# Shaping a nanobody against a bacterial stress-response barrel protein

The target was a bacterial stress-response A/B barrel domain-containing protein: MVRHVVMWRLKEDAGGKGRKEYAAMLAGELEGLGGLIPGILSIQAGVDHGCPGEGFDLVLVSDFPDWDALEAYQLHPEHERVRALVAGAAASRAVVDYQIS

The starting binder was a nanobody (VHH) of 122 residues: QVQLQESGGGLVQAGGSLRLSCAAAGRTDNIYSMGWFRQAPGKEREFVGTMIWSDGSTYYADSVKGRFIISRDNAKNTVYLQMNSLKPEDTAVYYCAAFVYDRRSRRPTDYWGQGTQVTVSS

A model of the two together, with the target as the first chain:
Amino acid sequence: MVRHVVMWRLKEDAGGKGRKEYAAMLAGELEGLGGLIPGILSIQAGVDHGCPGEGFDLVLVSDFPDWDALEAYQLHPEHERVRALVAGAAASRAVVDYQIS
Amino acid sequence: QVQLQESGGGLVQAGGSLRLSCAAAGRTDNIYSMGWFRQAPGKEREFVGTMIWSDGSTYYADSVKGRFIISRDNAKNTVYLQMNSLKPEDTAVYYCAAFVYDRRSRRPTDYWGQGTQVTVSS
């Protein structure tokens, strides 16, 4: 089993939404991939509860059967759409992928 | 290490057509898809469509389906967006994107062009 963890710090965006509200919308898009992309064992996104400036704003935690399933997920067109949405909002990104027995 | 250059934007009357081009240069061997996004002033960036490079499959946003056509020239590493039956609502900066997957790192990387303006007058 492979665990895919991604964290984002969002921009101070003047797009008419607060950072927390925008993070919540993106979390919904990310979790929605569970219904759109086959082969995901679990997918959960969370919005940081803490104060801005000390941590990241948004986290994704997802599990896949193997490395090939993670690759297929990352190459899926629905994933491309959501990744581009998040990338447009993100100031920085961190990712850890690791095997779980 | 992919550079993208969009061209073909401009001013067109409603009902008209434009063809956008996006040429990829640099390390293009790992591109797995190329696509188009757009952003109108004061709005979020919106998905338009993408082409999977291995088999030519295309995917479109509902708002453009049936009006916009993505095609490619493999010899030139170029993707095209043929935009037909244009509406004032299609007015935006159009961005080309290349989605690269590195099998060694098992990480995707996205590259973006600078954008080209499309303006549809009523």

The site centred on the target's helical stretch from Trp67 to Gly88, flanked by strand residues Arg93, Val95 and Asp97. It mixed charged side chains (Glu71, Glu80, Arg83) with nonpolar ones (Leu75, Pro77, Ala84). The binder met it with all three CDR loops and part of its framework. Numbering is sequential along each chain rather than by an antibody scheme.

Every structure and effect described here was computed, not measured. Each candidate carried binder mutations and was compared with the parent, the best design up to that point.

## 1. Y32G/F99G/R107K

This combination was expected to hurt, and no reliable pose emerged. In the parent, binder Tyr32 had rested on target Leu75, and Phe99 on target Glu80. Binder Arg107 had touched target Val95 and formed a salt bridge with Asp97. Lysine kept the charge, but the glycines removed two rings and may have loosened their loops.

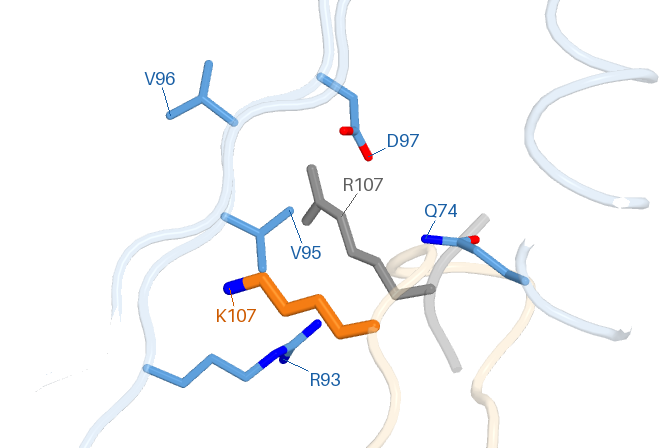
R107K near target Val95 and Asp97, with the old side chain gray, the new one orange and target residues blue. In every panel, a dashed line is a polar contact in that particular model; the description keeps to bonds found in a majority of the models.

## 2. Y32N/I52A/F99M

These mutations were expected to help, and the candidate became the parent. Binder Asn32 kept the contact with target Leu75, while Ala52 packed against target Pro77, which isoleucine had only grazed. Binder Met99 lay on target Arg83 instead of Glu80.

The binder shifted, its Ser33 gaining a hydrogen bond to target Arg83 and its Asp55 reaching target Pro77. Smaller side chains may have allowed a closer fit, though no single mutation could be credited.

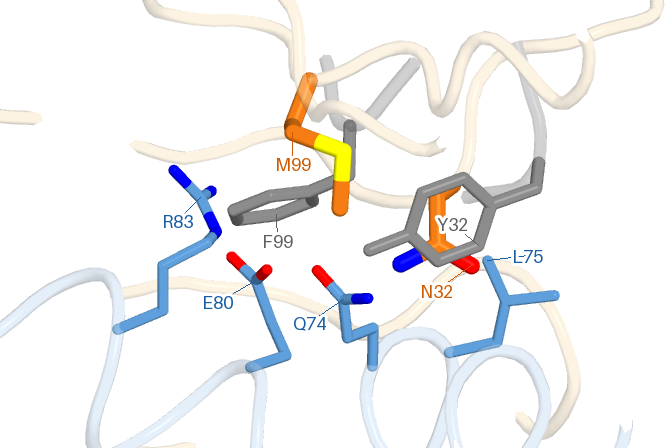
Y32N and F99M beside target Gln74, Leu75, Glu80 and Arg83.

## 3. Y101Q/R107F/D110N

The trio was expected to hurt badly, and the model could not place the binder with confidence. Binder Tyr101 had covered target Glu71, Gln74 and Leu75, while Arg107 and Asp110 had paired with target Asp97 and Arg83. Losing a broad ring and two salt bridges together probably left CDR3 poorly anchored.

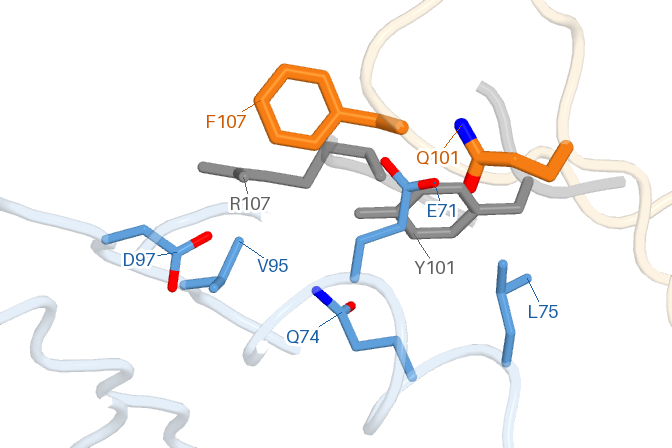
R107F and Y101Q laid onto the parent's pose, near target Glu71, Gln74, Leu75, Val95 and Asp97.

## 4. N32T/S33T/R106S

Here the changes were expected to hurt. Binder Thr32 traded target Leu75 for a hydrogen bond to Glu80, but Thr33 lacked serine's bonds to target Glu80 and Arg83. Binder Ser106 lost the packing on target Trp67, and Thr50 also let go of target Glu80. The polar bonds lost may have outweighed the one gained.

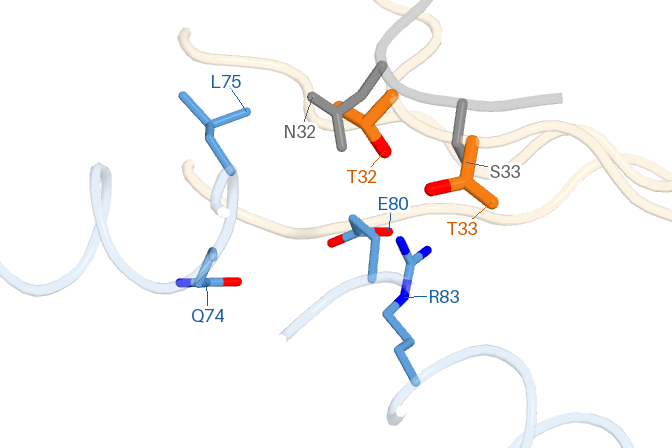
N32T and S33T with target Gln74, Leu75, Glu80 and Arg83.

## 5. N32I/S33H/R107V

This set was expected to hurt severely and gave no dependable pose. Histidine replaced the small binder Ser33, which had bonded to target Glu80 and Arg83. Isoleucine removed the amide beside target Leu75, and valine could not pair with target Asp97. Crowding or lost polar contacts could each have been responsible.

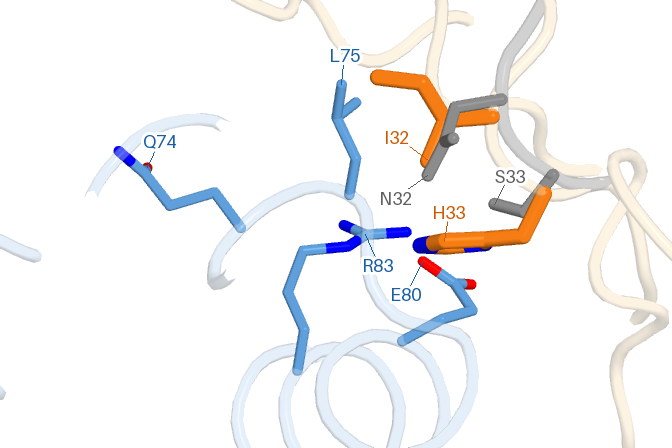
S33H and N32I superposed on the parent's pose, beside target Leu75, Glu80 and Arg83.

## 6. A52G/Y59G/Y101H

Together these were expected to hurt greatly, with the binder's position left uncertain. The glycines stripped away side chains that had met target Pro77 and Arg81. Histidine offered a smaller, more polar ring where binder Tyr101 had spanned target Glu71, Gln74 and Leu75. Packing was probably weakened in several places at once.

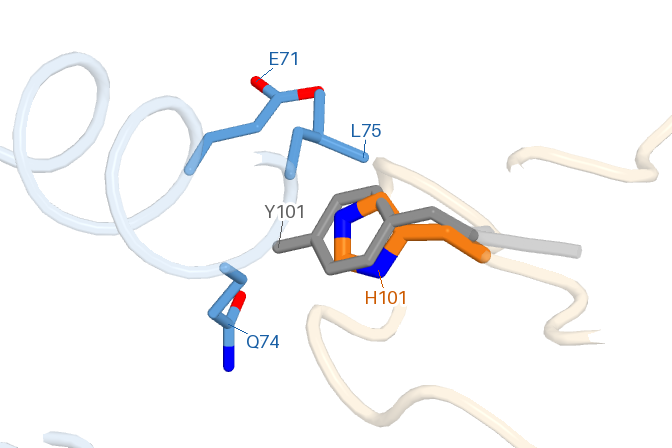
Y101H next to target Glu71, Gln74 and Leu75.

## 7. M99F

Restoring phenylalanine was expected to help greatly, and this became the parent. Methionine had touched only target Arg83, whereas the ring also reached Ala84 and Ala87. A flat, rigid side chain plausibly suited the shallow surface left by those alanines. Binder Asn32 gained hydrogen bonds to target Glu80 and the Gln74 backbone, although binder Ser33 and Thr50 each lost one.

With position 99 back to its starting residue, the gain over the start belonged to Y32N and I52A as a pair.

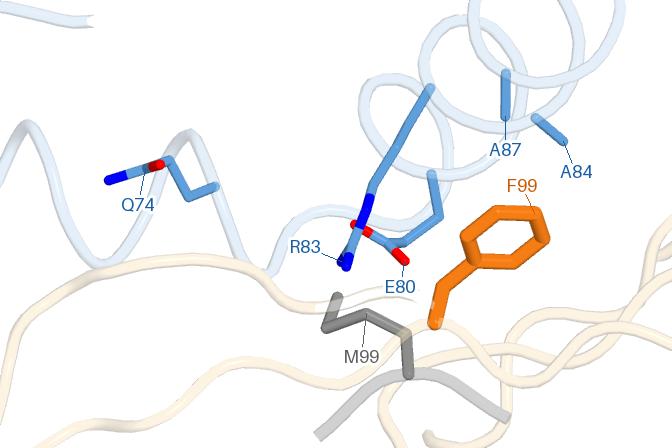
M99F among target Glu80, Arg83, Ala84 and Ala87.

## 8. R103K

This swap was expected to make little difference, so the parent stayed. Binder Arg103 had only brushed target Glu71 and Leu75. Lysine packed on target Glu71, but binder Arg106 lost its bonds to that residue and to the target Trp67 backbone. The two basic side chains may simply have traded access to one acid.

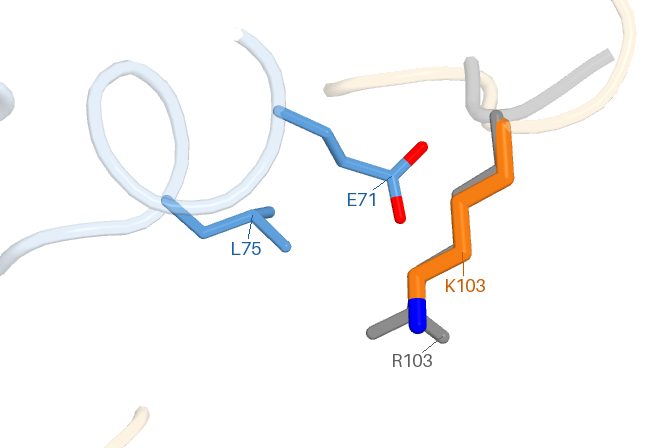
R103K beside target Glu71 and Leu75.

## 9. F99W

The larger ring was expected to hurt badly. Tryptophan kept target Arg83 but left Ala84 and Ala87 for Gln74 and Leu75. Binder Asn32 lost both its hydrogen bonds, while Thr50 regained one to target Glu80. The indole apparently did not fit where phenylalanine had, and disturbed CDR1 instead.

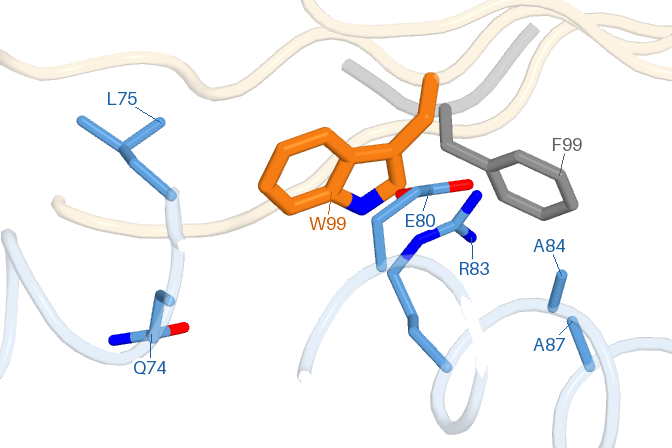
F99W with target Gln74, Leu75, Arg83, Ala84 and Ala87.

## 10. S57L/Y59T/R106K

These three were expected to hurt considerably. Binder Leu57 packed on target Pro77, which serine had scarcely reached, and Thr59 still met target Arg81. Binder Lys106 lacked arginine's salt bridge to target Glu71 and its bond to the Trp67 backbone. That was the visible loss, but the smaller side chain at 59 could also have mattered.

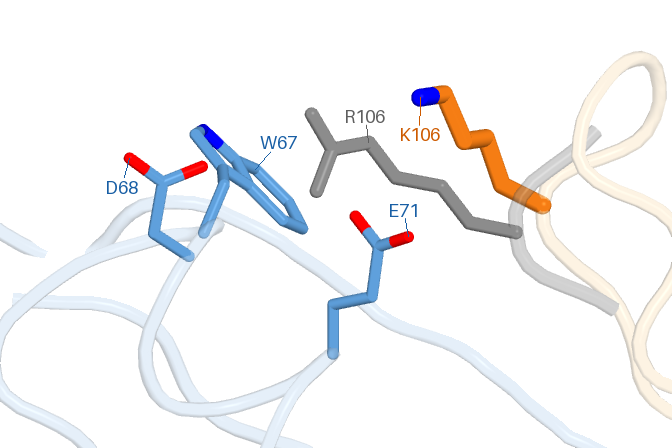
R106K near target Trp67, Asp68 and Glu71.

## 11. S33Y/F99W/P108Q

Combined, these mutations were expected to hurt heavily. Binder Tyr33 touched target Glu80 without serine's hydrogen bond, and Gln108 stayed on target Arg93 as proline had. Binder Trp99 again abandoned target Ala84 and Ala87, and Asn32 lost its bonds as the pose moved. F99W had been damaging alone, so it may have explained much of this.

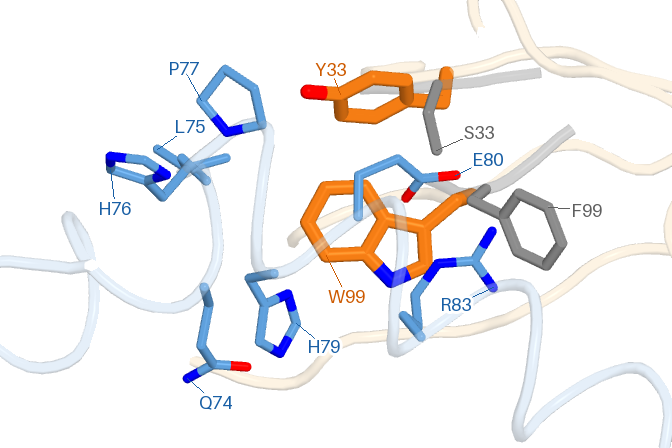
F99W and S33Y along the target stretch from Gln74 to Arg83.

## 12. Y59P

Proline here was expected to hurt. It still touched target Arg81, but binder Asn32 lost its contacts with target Gln74 and Leu75 and its bond to Glu80. Proline lacks both tyrosine's broad face and a backbone NH, so it may have altered how the binder sat.

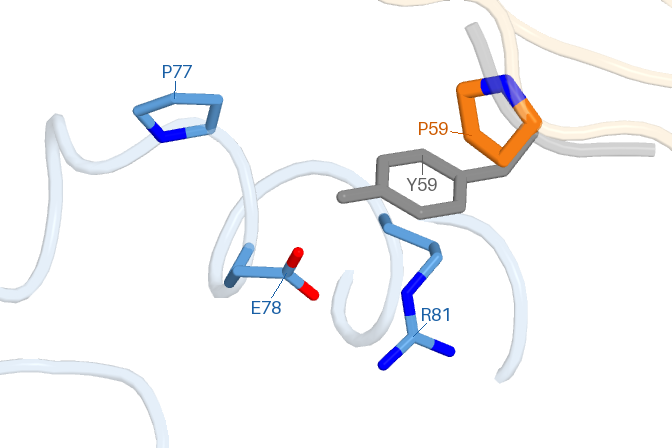
Y59P near target Pro77, Glu78 and Arg81.

## 13. Y101F/R106K/T109A

The set was expected neither to help nor to hurt appreciably, and was not kept. Binder Phe101 covered target Glu71, Gln74 and Leu75 just as tyrosine had, suggesting that the ring mattered more than the hydroxyl. Binder Ala109 preserved the backbone hydrogen bond to target Arg83.

Binder Lys106 lost the bond to target Trp67 but this time paired with Glu71. Its tolerance here pointed toward the CDR2 mutations as the trouble in candidate 10.

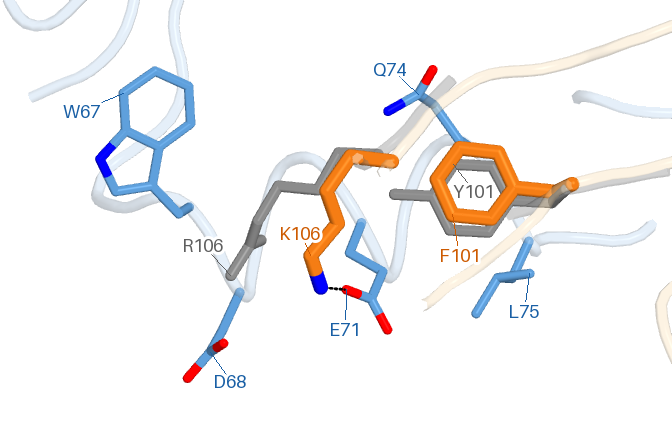
Y101F and R106K with target Trp67, Glu71, Gln74 and Leu75.

## 14. Y59S/R103Q/R107L

This trio was expected to hurt sharply. Binder Gln103 gained a hydrogen bond to target Glu71, but Ser59 left target Arg81, and Leu107 held neither target Val95 nor Asp97. The pose shifted and the binder's CDR1 lost contacts. Releasing two widely separated anchors probably cost more than one new bond could repay.

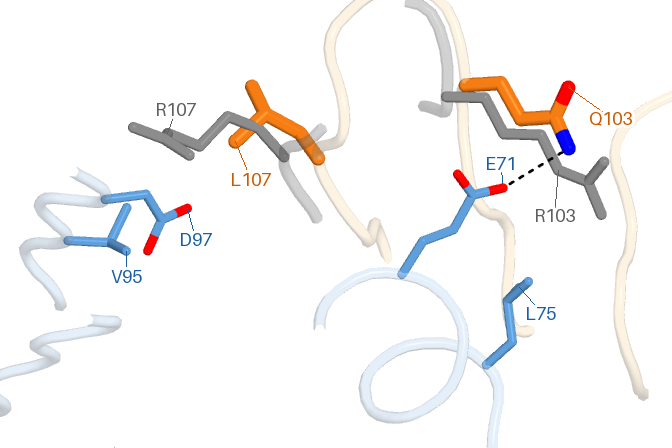
R107L and R103Q with target Glu71, Leu75, Val95 and Asp97.

## 15. V100A/P108L/T109S

These CDR3 mutations were expected to help and were carried forward. Binder Leu108 packed on target Arg83 as well as Arg93, proline's only partner, plausibly using the arginines' nonpolar stems. Binder Ala100 and Ser109 kept their backbone bonds to target Arg83, which needed no particular side chain.

Binder Tyr101 gained a hydrogen bond to target Glu71, while Arg107 slipped off target Val95. The leucine was an appealing explanation, but it was never tested alone.

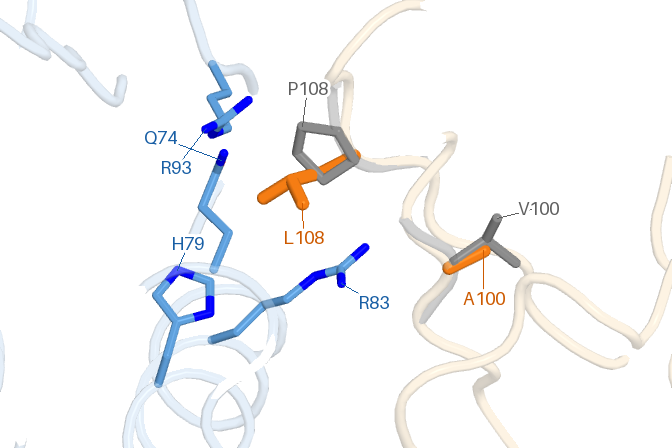
P108L and V100A near target Gln74, Arg83 and Arg93.

## 16. R106G

Removing this side chain was expected to have essentially no effect, and the parent was retained. Binder Arg106 had packed on target Trp67, bonded to its backbone and paired with Glu71, whereas glycine merely skimmed target Gln74. The contacts did not explain this tolerance, a reminder that a salt bridge in a model need not add much.

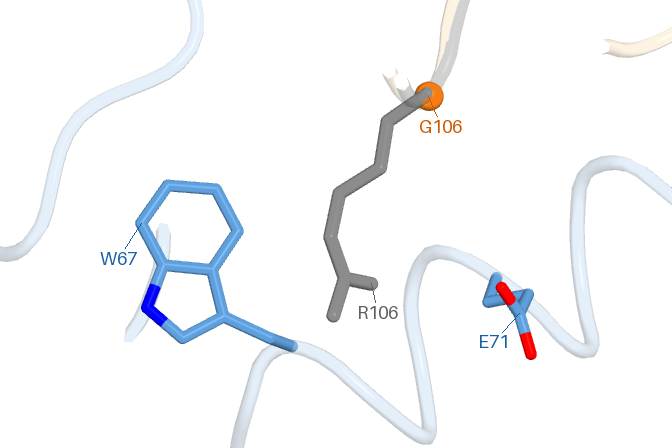
R106G beside target Trp67 and Glu71.

## 17. N32Y/F99Q/D110R

The combination was expected to hurt a great deal. In a shifted pose, binder Tyr32 moved from target Glu80 to Leu75, and Gln99 gave up target Arg83, Ala84 and Ala87 to bond with Glu80. Binder Arg110 also paired with target Glu80, but put a positive charge beside Arg83, aspartate's former partner. Repulsion and lost packing probably outweighed the new bonds.

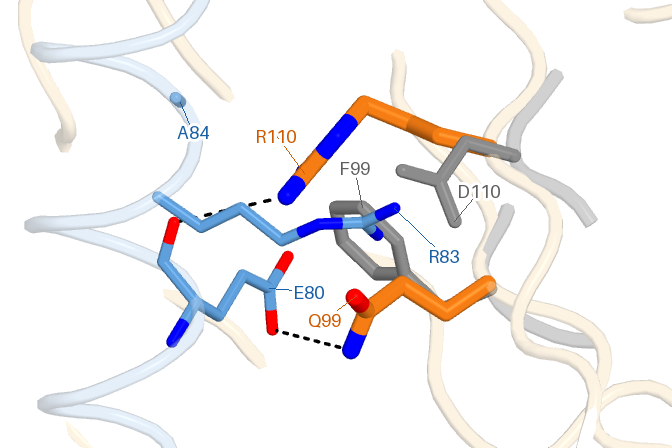
F99Q and D110R near target Glu80, Arg83 and Ala84, with the parent laid onto the new pose.

## 18. S57M/Y59W/F99V

These changes were expected to hurt substantially. Binder Met57 found no stable partner, where serine had grazed target Pro77, and Trp59 kept target Arg81 but lost Leu85. Binder Val99 touched only target Arg83, seemingly too short to reach Ala84 and Ala87. Hydrophobicity without the matching shape appeared insufficient.

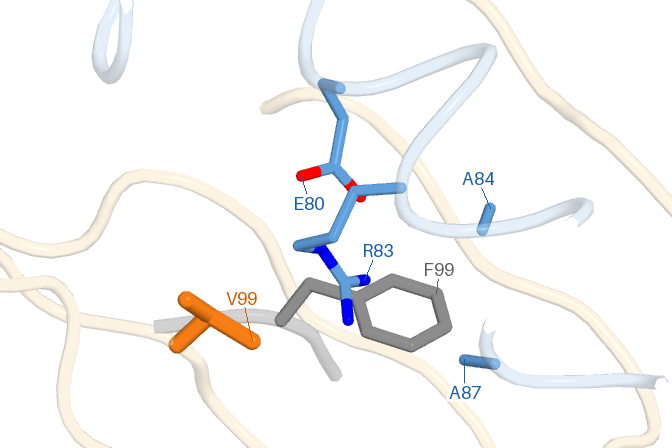
F99V with target Glu80, Arg83, Ala84 and Ala87.

## 19. S33R/Y101R/R106Q

This set was expected to hurt strongly. Binder Arg33 and Arg101 formed salt bridges with target Glu80 and Glu71, replacing hydrogen bonds. However, the ring's packing on target Gln74 and Leu75 vanished, binder Gln106 lost contact, and the shifted framework left target Gly88 and Asp13. Since position 106 had tolerated glycine, the new arginines were the likelier cause.

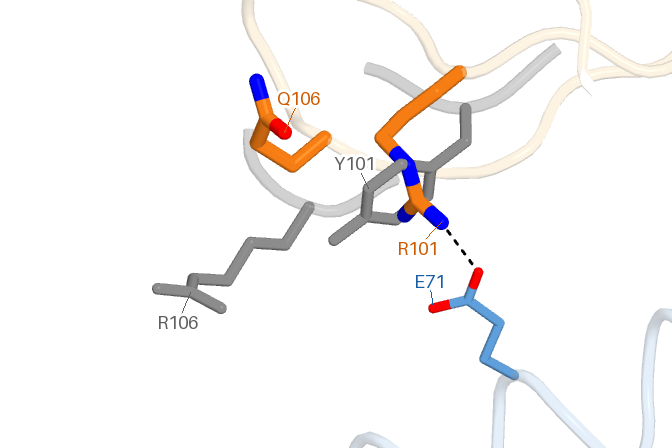
Y101R and R106Q near target Glu71, with the parent superposed on the new pose.

## The resulting design

Candidate 15 was the best overall, carrying Y32N/I52A/V100A/P108L/T109S. Its interface was modelled with confidence, and it was predicted to bind far better than the start.

Its sequence was: QVQLQESGGGLVQAGGSLRLSCAAAGRTDNINSMGWFRQAPGKEREFVGTMAWSDGSTYYADSVKGRFIISRDNAKNTVYLQMNSLKPEDTAVYYCAAFAYDRRSRRLSDYWGQGTQVTVSS

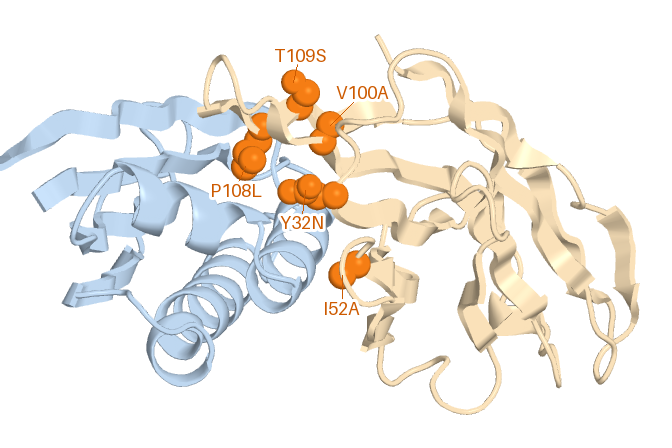
The whole final complex, with the target pale blue, the binder pale orange and side chains that differ from the start as orange spheres.

## What this target wants from a binder

The predictions favored phenylalanine at binder position 99, lying across target Arg83, Ala84 and Ala87. This was the clearest preference, as both methionine and tryptophan did far worse. They also favored tyrosine at 59 against target Arg81 and Leu85, and tyrosine or phenylalanine at 101 over target Glu71, Gln74 and Leu75.

Target Arg83 was a hub, met by binder Asp110, Leu108 and the backbone at 100 and 109. Small binder residues were favored nearby: Asn32 and Ser33 at target Glu80, and Ala52 at target Pro77. Binder Arg107 opposite target Asp97 seemed worth keeping, though this and most other preferences rested on combined mutations. Binder positions 103 and 106 looked more forgiving.

The predictions argued against bulk at binder position 33, proline or small residues at 59, a positive charge at 110, and trading well-fitted rings for extra polar bonds.